# Designing a minibinder for a Pumilibacter phosphatase family protein

The target is a low molecular weight phosphatase family protein from Pumilibacter, or possibly one domain of it.

Target sequence: MAKKRVESKPKKKIVFVCTGNTCRSPMAEFLFRYILSKKRKLSLYDVSSAGLSADEGSPITENAALALKKLGVSVRKKHFSKQLTEKAAQEADLIVCMTAAHASALRQFGAKVKSVGELTGGPDVPDPYGGDLNVYIKTAEYLMYACEDVFAAAQALSDCE

Starting minibinder, 91 residues: MTERERLEALARLLRTIFPEEELEGIEREAADAGTFEEEHRVFRRLRALTAEHLAKEPDGAERFAEYRRLMYEMVRDGADRRFIRRVLGEQ

Here is the predicted structure of the unmutated complex.
Amino acid sequence: MAKKRVESKPKKKIVFVCTGNTCRSPMAEFLFRYILSKKRKLSLYDVSSAGLSADEGSPITENAALALKKLGVSVRKKHFSKQLTEKAAQEADLIVCMTAAHASALRQFGAKVKSVGELTGGPDVPDPYGGDLNVYIKTAEYLMYACEDVFAAAQALSDCE
Amino acid sequence: MTERERLEALARLLRTIFPEEELEGIEREAADAGTFEEEHRVFRRLRALTAEHLAKEPDGAERFAEYRRLMYEMVRDGADRRFIRRVLGEQ
């Protein structure tokens, strides 16, 4: 009989949220994984993204993927849009919303719901949808910078034991 | 507020936080950054040093919030790559 492995500690669950889960929140997901990898912390977190009104099964948009590649972020893992479920929201340790409006829509889930603007002190993440590649690159650049403050918030989850 | 006004405000803020020689060192790092990854590294270093300096001040939290707001507005508004170099080199 195979040796039974002792379970590891559960990862902290970080969920990025936008409306459709094809542009901003998957870019944030890939960028945050990239940042965690560079910090040698990727194994501590379960990073995902979802939409408030997703048309499920849609891939990340071409311009969002190109913007990530332009920033040197590998887009190896396929992304398909998914609706944020109540269960996923309840299980998340931190929900990072692209805008204050997204965060307001999720206020029932309490203090773990933060907007990027709340975490950074800066503006909401602009919606690049319908824009050219340059608009997507600027959005991805903003998200890459914002991930420093997202990481500070995520790290605080581990410190609150 | 225009992009130029934000650059000037941020430059003035940093000069009240950092000794001149330390800012000149960070400016050289920013000038040498040729890729986005290198510019992001300068951003992270500047953020960390700013937080460290301001942690020693009684109004540090408010001033760090102002720093972050100005920086993120510059990034959001589509400032040229190398905007950190421009901020530090303006004055």

The target site includes a helical stretch from Lys138 to Asp149, flanked by Tyr34, Lys38, Leu71 and the segment from Leu119 to Pro126. The binder faces it with helices 3 and 4. Every structure and binding outcome here is computed, not measured.

Substitutions always refer to the binder. Each step is compared with the current lead, initially the starting design.

## Step 1: F43W+Y72S

Binder Phe43, in helix 3, packs against target Tyr145 and Glu148. Tyr72, in helix 4, contacts target Thr120, Tyr142, Tyr145 and Ala146, and hydrogen-bonds to Asp149 and the Tyr145 backbone. How does F43W+Y72S affect binding strength?

Prediction: Binding strength decreases.

The binder adopts a different pose, with Trp43 touching only Glu148 and Ser72 only Tyr145. Serine probably cannot fill the space tyrosine leaves, though either substitution could be responsible.

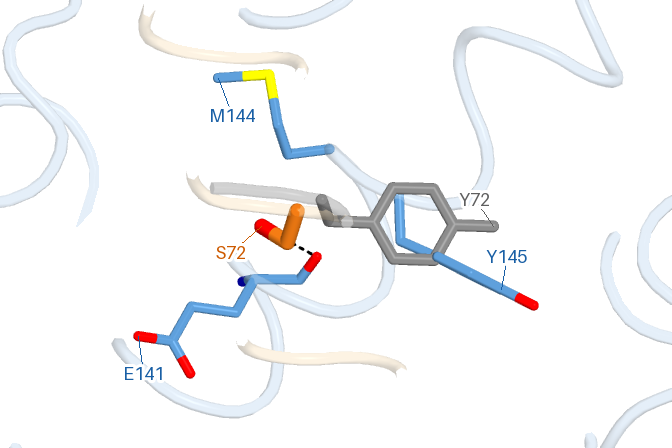
Y72S near target Glu141, Met144 and Tyr145, with the old binder overlaid on the new pose; close-ups show old side chains gray, new ones orange and target residues blue. In every panel, a dashed line is a polar contact in that particular model; a bond that most other predictions lack is treated as absent in the text.

## Step 2: R47S

Binder Arg47, in helix 3, forms a salt bridge with target Asp149. Is the R47S version a better binder than the current lead?

Prediction: No, they are on par.

Ser47 makes no lasting target contact, while binder Glu73 now packs against target Pro123. The bridge seems dispensable, perhaps because water competes for both charges. Arg47 stays.

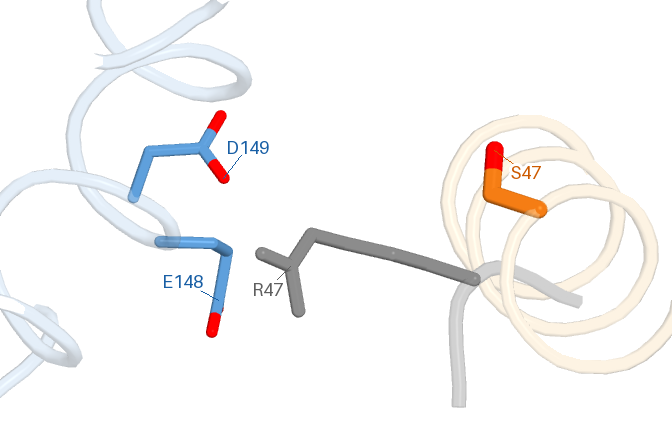
R47S near target Glu148 and Asp149.

## Step 3: F36N

Binder Phe36, in helix 3, rests against target Leu71, Glu141, Met144 and Tyr145. What happens to binding with F36N?

Prediction: Binding gets weaker.

The variant cannot be placed reliably on the target. A small polar amide is probably a poor replacement for a broad ring on this largely nonpolar patch.

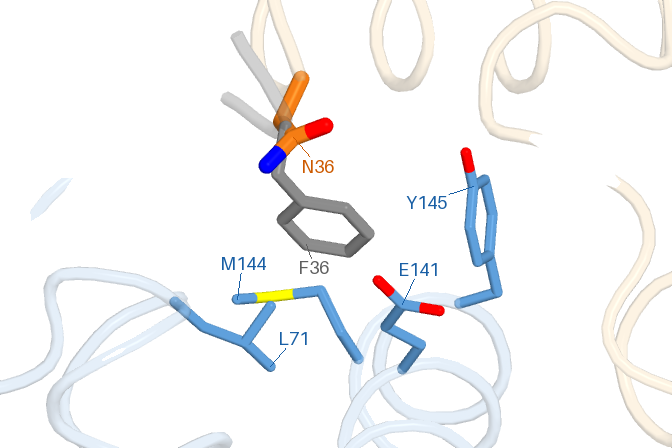
F36N near target Leu71, Glu141, Met144 and Tyr145.

## Step 4: F36L+E73Q

Binder Phe36 covers the patch around target Leu71 and Met144, while Glu73, in helix 4, grazes target Pro123. Would F36L+E73Q bind better or worse than the current lead?

Prediction: Worse; binding drops sharply.

No dependable pose emerges. Together with step 3, this suggests that position 36 needs phenylalanine's size or flat shape as well as its nonpolar character, although E73Q may contribute.

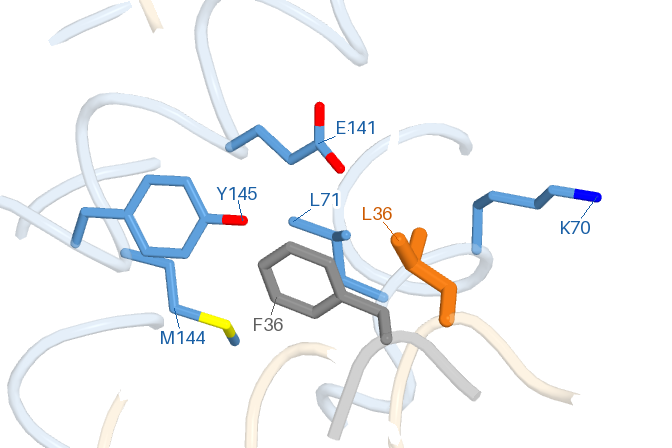
F36L near target Lys70, Leu71, Glu141, Met144 and Tyr145.

## Step 5: R68K+M71F

In helix 4, binder Arg68 packs against target Thr120 and hydrogen-bonds to the backbone of Leu119 and Thr120. Met71 has no consistent target contact. What impact does R68K+M71F have on binding strength?

Prediction: Binding strength increases, and this variant becomes the current lead.

Lys68 keeps the Thr120 packing and Leu119 hydrogen bond, and adds a salt bridge to Asp149. Phe71 reaches target Tyr145. Elsewhere, binder Glu37 hydrogen-bonds to target Tyr34, and binder Arg47 packs against Glu148. Both the charge pairing and the extra aromatic packing could help; their effects are not separated.

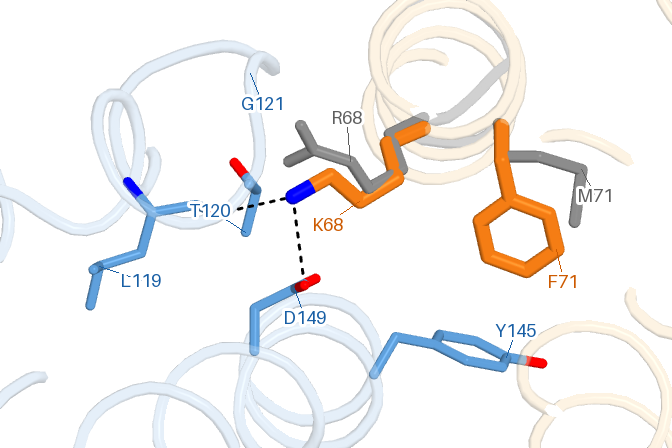
R68K+M71F near target Leu119, Thr120, Gly121, Tyr145 and Asp149.

## Step 6: Y72H

Binder Tyr72 now packs against target Thr120, Tyr142, Tyr145, Ala146 and Asp149, with both hydrogen bonds intact. Does Y72H make a better binder?

Prediction: No, it is a much poorer binder.

His72 retains Thr120, Tyr142, Tyr145 and the hydrogen bond to Asp149. It loses the packing against Ala146 and Asp149 and the bond to the Tyr145 backbone. The smaller, more polar ring apparently cannot match tyrosine's reach and fit.

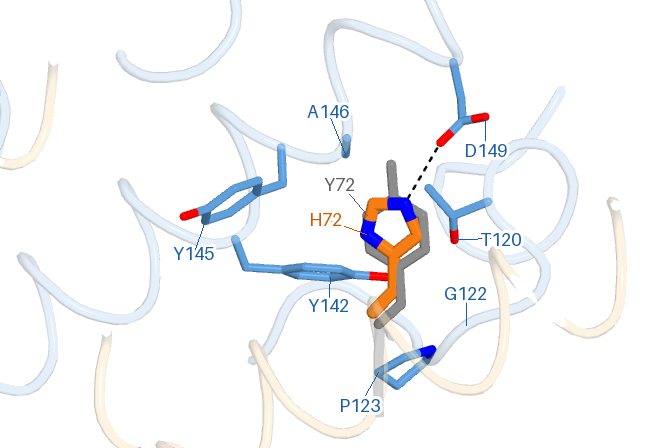
Y72H near target Thr120, Gly122, Pro123, Tyr142, Tyr145, Ala146 and Asp149.

## Step 7: Y72D+A79L

Binder Tyr72 lies between target Thr120 and the helix bearing Tyr145. Ala79, in helix 5, only brushes target Lys138. What happens with Y72D+A79L?

Prediction: Binding gets much weaker.

The binder's placement becomes uncertain. Aspartate removes the ring and would bring negative charge near target Asp149. That is a likely cause, given the other position 72 variants, but Leu79 is not tested alone.

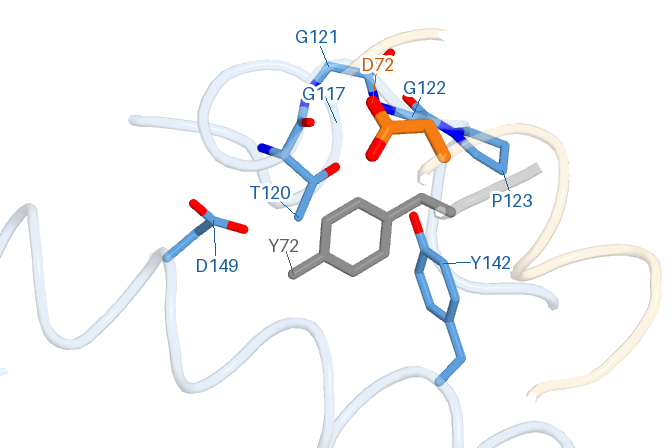
Y72D overlaid on the earlier design's pose, near target Gly117, Thr120, Gly121, Gly122, Pro123, Tyr142 and Asp149.

## Step 8: R44M+E73L

Binder Arg44, in helix 3, packs against target Glu148 but sits close to the positively charged Lys39. Binder Glu73 grazes target Pro123. Does R44M+E73L bind better or worse?

Prediction: Better; binding improves, making this the current lead.

Met44 packs against Tyr145 and Glu148, and Leu73 against Pro123. Binder His40 gains contact with Glu148 and Arg76 with Pro126. Meanwhile, binder Phe43 and Arg47 lose their Glu148 packing, and His40 loses a hydrogen bond to the Met144 backbone. Relieving repulsion and adding nonpolar contact may together outweigh these losses.

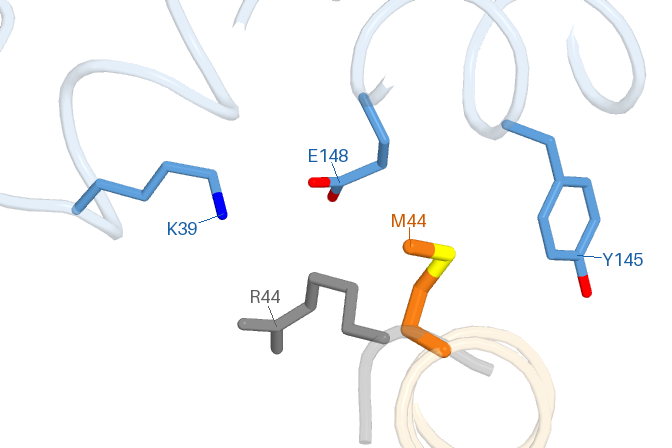
R44M near target Lys39, Tyr145 and Glu148.

## Step 9: E27L

Binder Glu27, in helix 2, has no persistent contact with the target. How does E27L affect binding strength?

Prediction: Binding strength increases greatly, and the variant becomes the current lead.

Leu27 makes no steady contact either. Binder Arg81 loses a salt bridge to target Glu141, and binder Asp80 ends up near that same negative charge, so the contacts do not explain the gain. Leucine might stabilize the binder's own fold, but that is speculation.

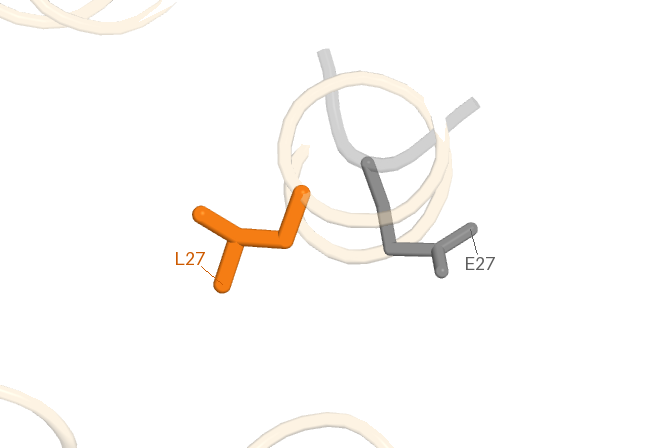
E27L, with no target residue close enough to be drawn.

## Step 10: E37L+L73V

Binder Glu37, in helix 3, hydrogen-bonds to target Tyr34 and forms a salt bridge with Lys38. Binder Leu73 packs against target Pro123. Is E37L+L73V an improvement on the current lead?

Prediction: No, the two bind about equally well.

Leu37 packs against target Tyr34 and Gly72, while the shorter Val73 only skims Pro123. New packing may offset the lost polar bonds. Neither substitution is kept.

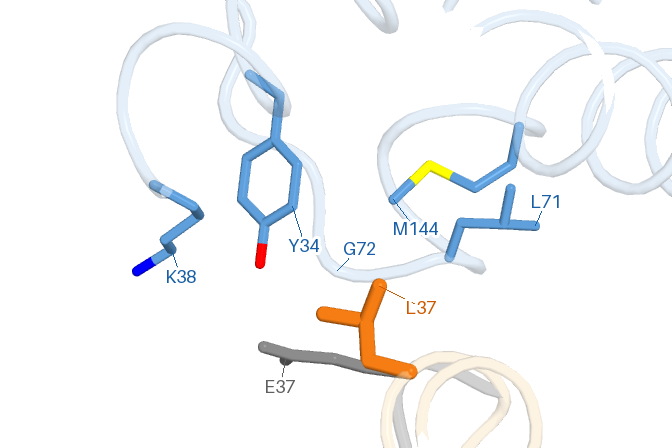
E37L near target Tyr34, Lys38, Leu71, Gly72 and Met144.

## Step 11: H40F+F71M

Binder His40, in helix 3, lies against target Met144, Tyr145 and Glu148. Binder Phe71 also touches Tyr145. What happens to binding with H40F+F71M?

Prediction: Binding weakens severely, and the current lead stays.

No reliable pose is found. Phenylalanine is larger than histidine and cannot hydrogen-bond, so it may fit poorly beside Glu148. Restoring Met71 also removes a ring from Tyr145, and either change could matter.

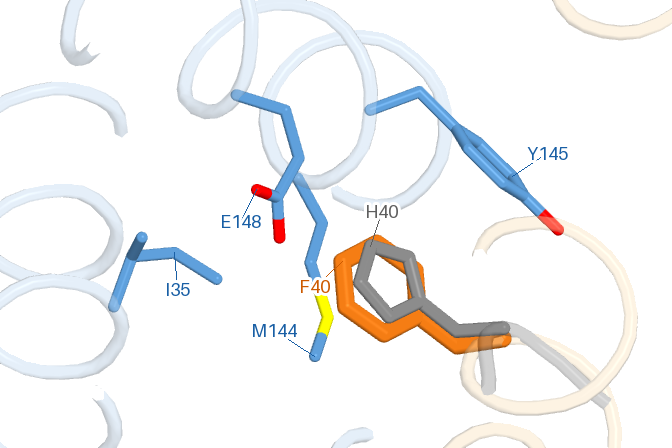
H40F overlaid on the earlier design's pose, near target Ile35, Met144, Tyr145 and Glu148.

## Step 12: R4E+L73E

Binder Arg4, in helix 1, makes no regular target contact, while Leu73 rests on target Pro123. Would R4E+L73E bind better or worse?

Prediction: Neither; binding is about the same, and the current lead is retained.

Glu4 also stays off the target, and Glu73 only grazes Pro123. Position 73 appears tolerant. This hints that R44M matters more than E73L in step 8, without isolating it.

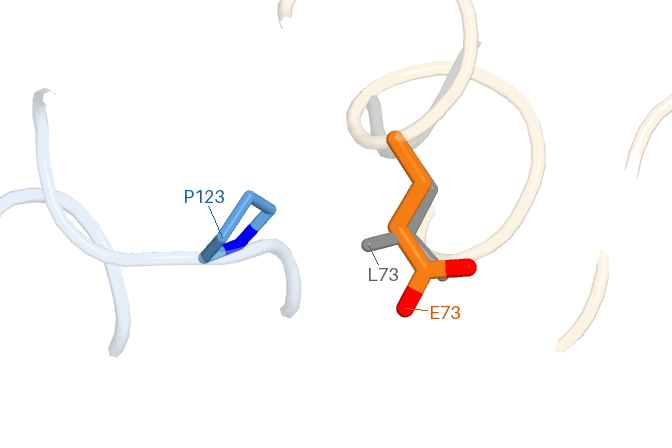
L73E near target Pro123.

## Step 13: K68E+R76A

Binder Lys68 touches target Thr120 and pairs with Asp149. Arg76, also in helix 4, lies along target Pro123, Pro126 and Tyr142. What impact does K68E+R76A have?

Prediction: Binding strength falls steeply.

The pose shifts, neither new residue holds a target contact, and binder Glu37 loses its bridge to target Lys38. Glutamate probably repels Asp149, and alanine lacks arginine's long packing surface. Their shares of the loss are unknown.

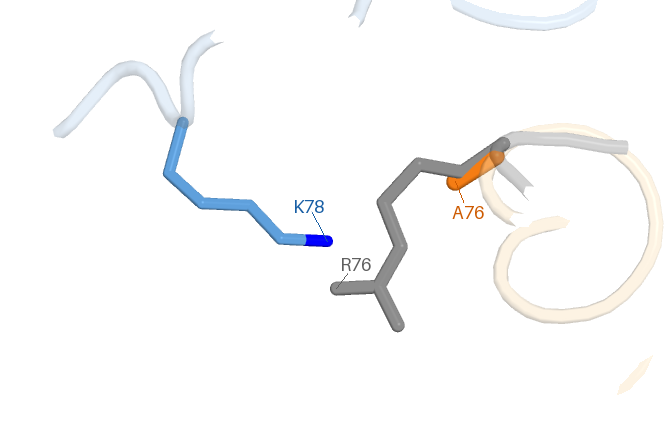
R76A near target Lys78, with the old binder overlaid on the new pose.

## Step 14: F71Y

Binder Phe71 packs against target Tyr145. Is the F71Y version a better binder than the current lead?

Prediction: No, it is far poorer.

Tyr71 still packs against Tyr145. Binder Arg47 regains contact with target Glu148 as His40 loses it, and binder Asp80 no longer sits close to target Glu141. These changes hardly explain so large a drop. The added hydroxyl may be crowded, or buried without a partner.

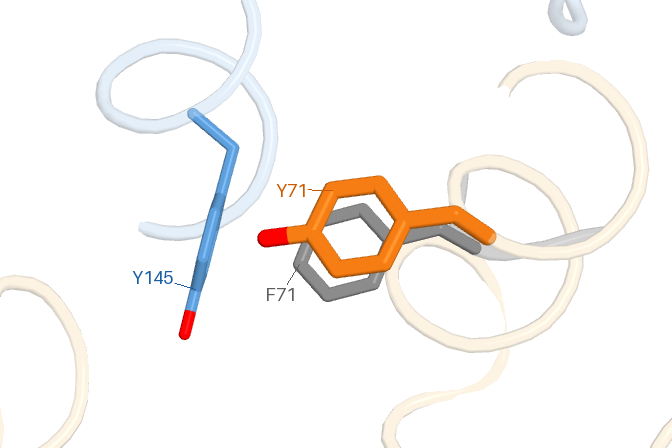
F71Y near target Tyr145.

## Step 15: H40F+R47M

Binder His40 contacts target Met144, Tyr145 and Glu148, and binder Arg47 pairs with target Asp149. Does H40F+R47M bind better or worse?

Prediction: Much worse, so the current lead stands.

The variant has no well-defined pose. Losing Arg47 makes little difference in step 2, and both variants containing Phe40 fare badly. H40F is therefore the likelier cause, though it is never tested alone.

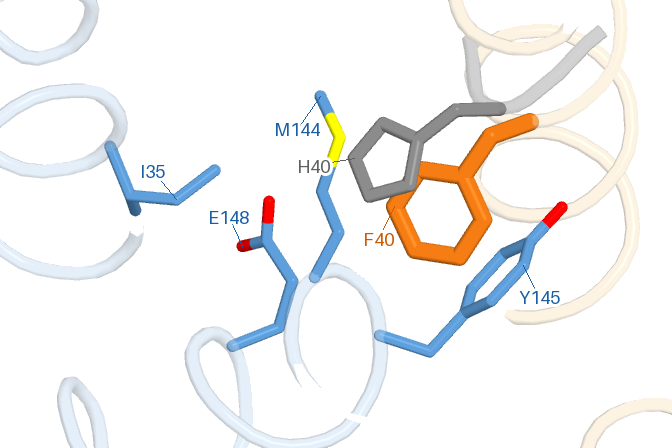
H40F overlaid on the earlier design's pose, near target Ile35, Met144, Tyr145 and Glu148.

## The final design

The best design comes from step 9 and carries E27L+R44M+R68K+M71F+E73L. It is predicted to bind far better than the starting design, with a confidently modelled interface.

Final sequence: MTERERLEALARLLRTIFPEEELEGILREAADAGTFEEEHRVFMRLRALTAEHLAKEPDGAERFAEYKRLFYLMVRDGADRRFIRRVLGEQ

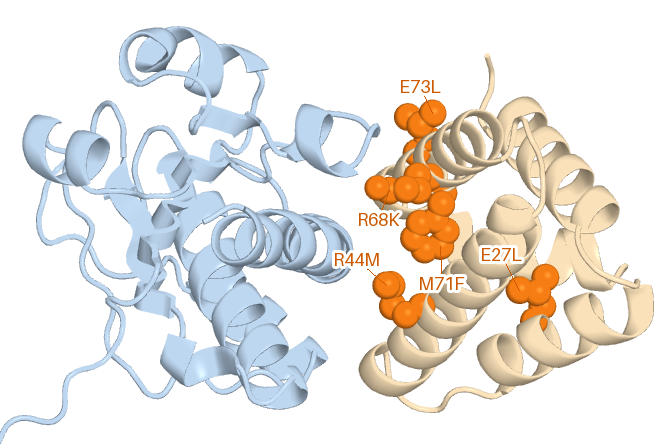
The final complex, with the target pale blue, the binder pale orange and side chains that differ from the start as orange spheres.

## What this target wants

The predictions favor close packing around target Tyr145 and its neighbors Tyr142 and Met144. On the binder, that means phenylalanine at 36 and 71, histidine at 40, and tyrosine at 72, where one side chain both packs and hydrogen-bonds. Phe43 and Val75 add to this surface, though neither is varied alone.

Around that core, paired substitutions point to an uncharged, flexible methionine at binder position 44, a positive side chain at 68 near target Asp149, and a long arginine at 76 against the target's prolines. Leucine at 27 is strongly favored for unclear reasons. Binder positions 4, 37, 47 and 73 appear more forgiving.

The predictions argue against smaller side chains at binder positions 36 and 72, a hydroxyl on the ring at 71 and, less directly, phenylalanine at 40, alanine at 76 or negative charge facing target Asp149.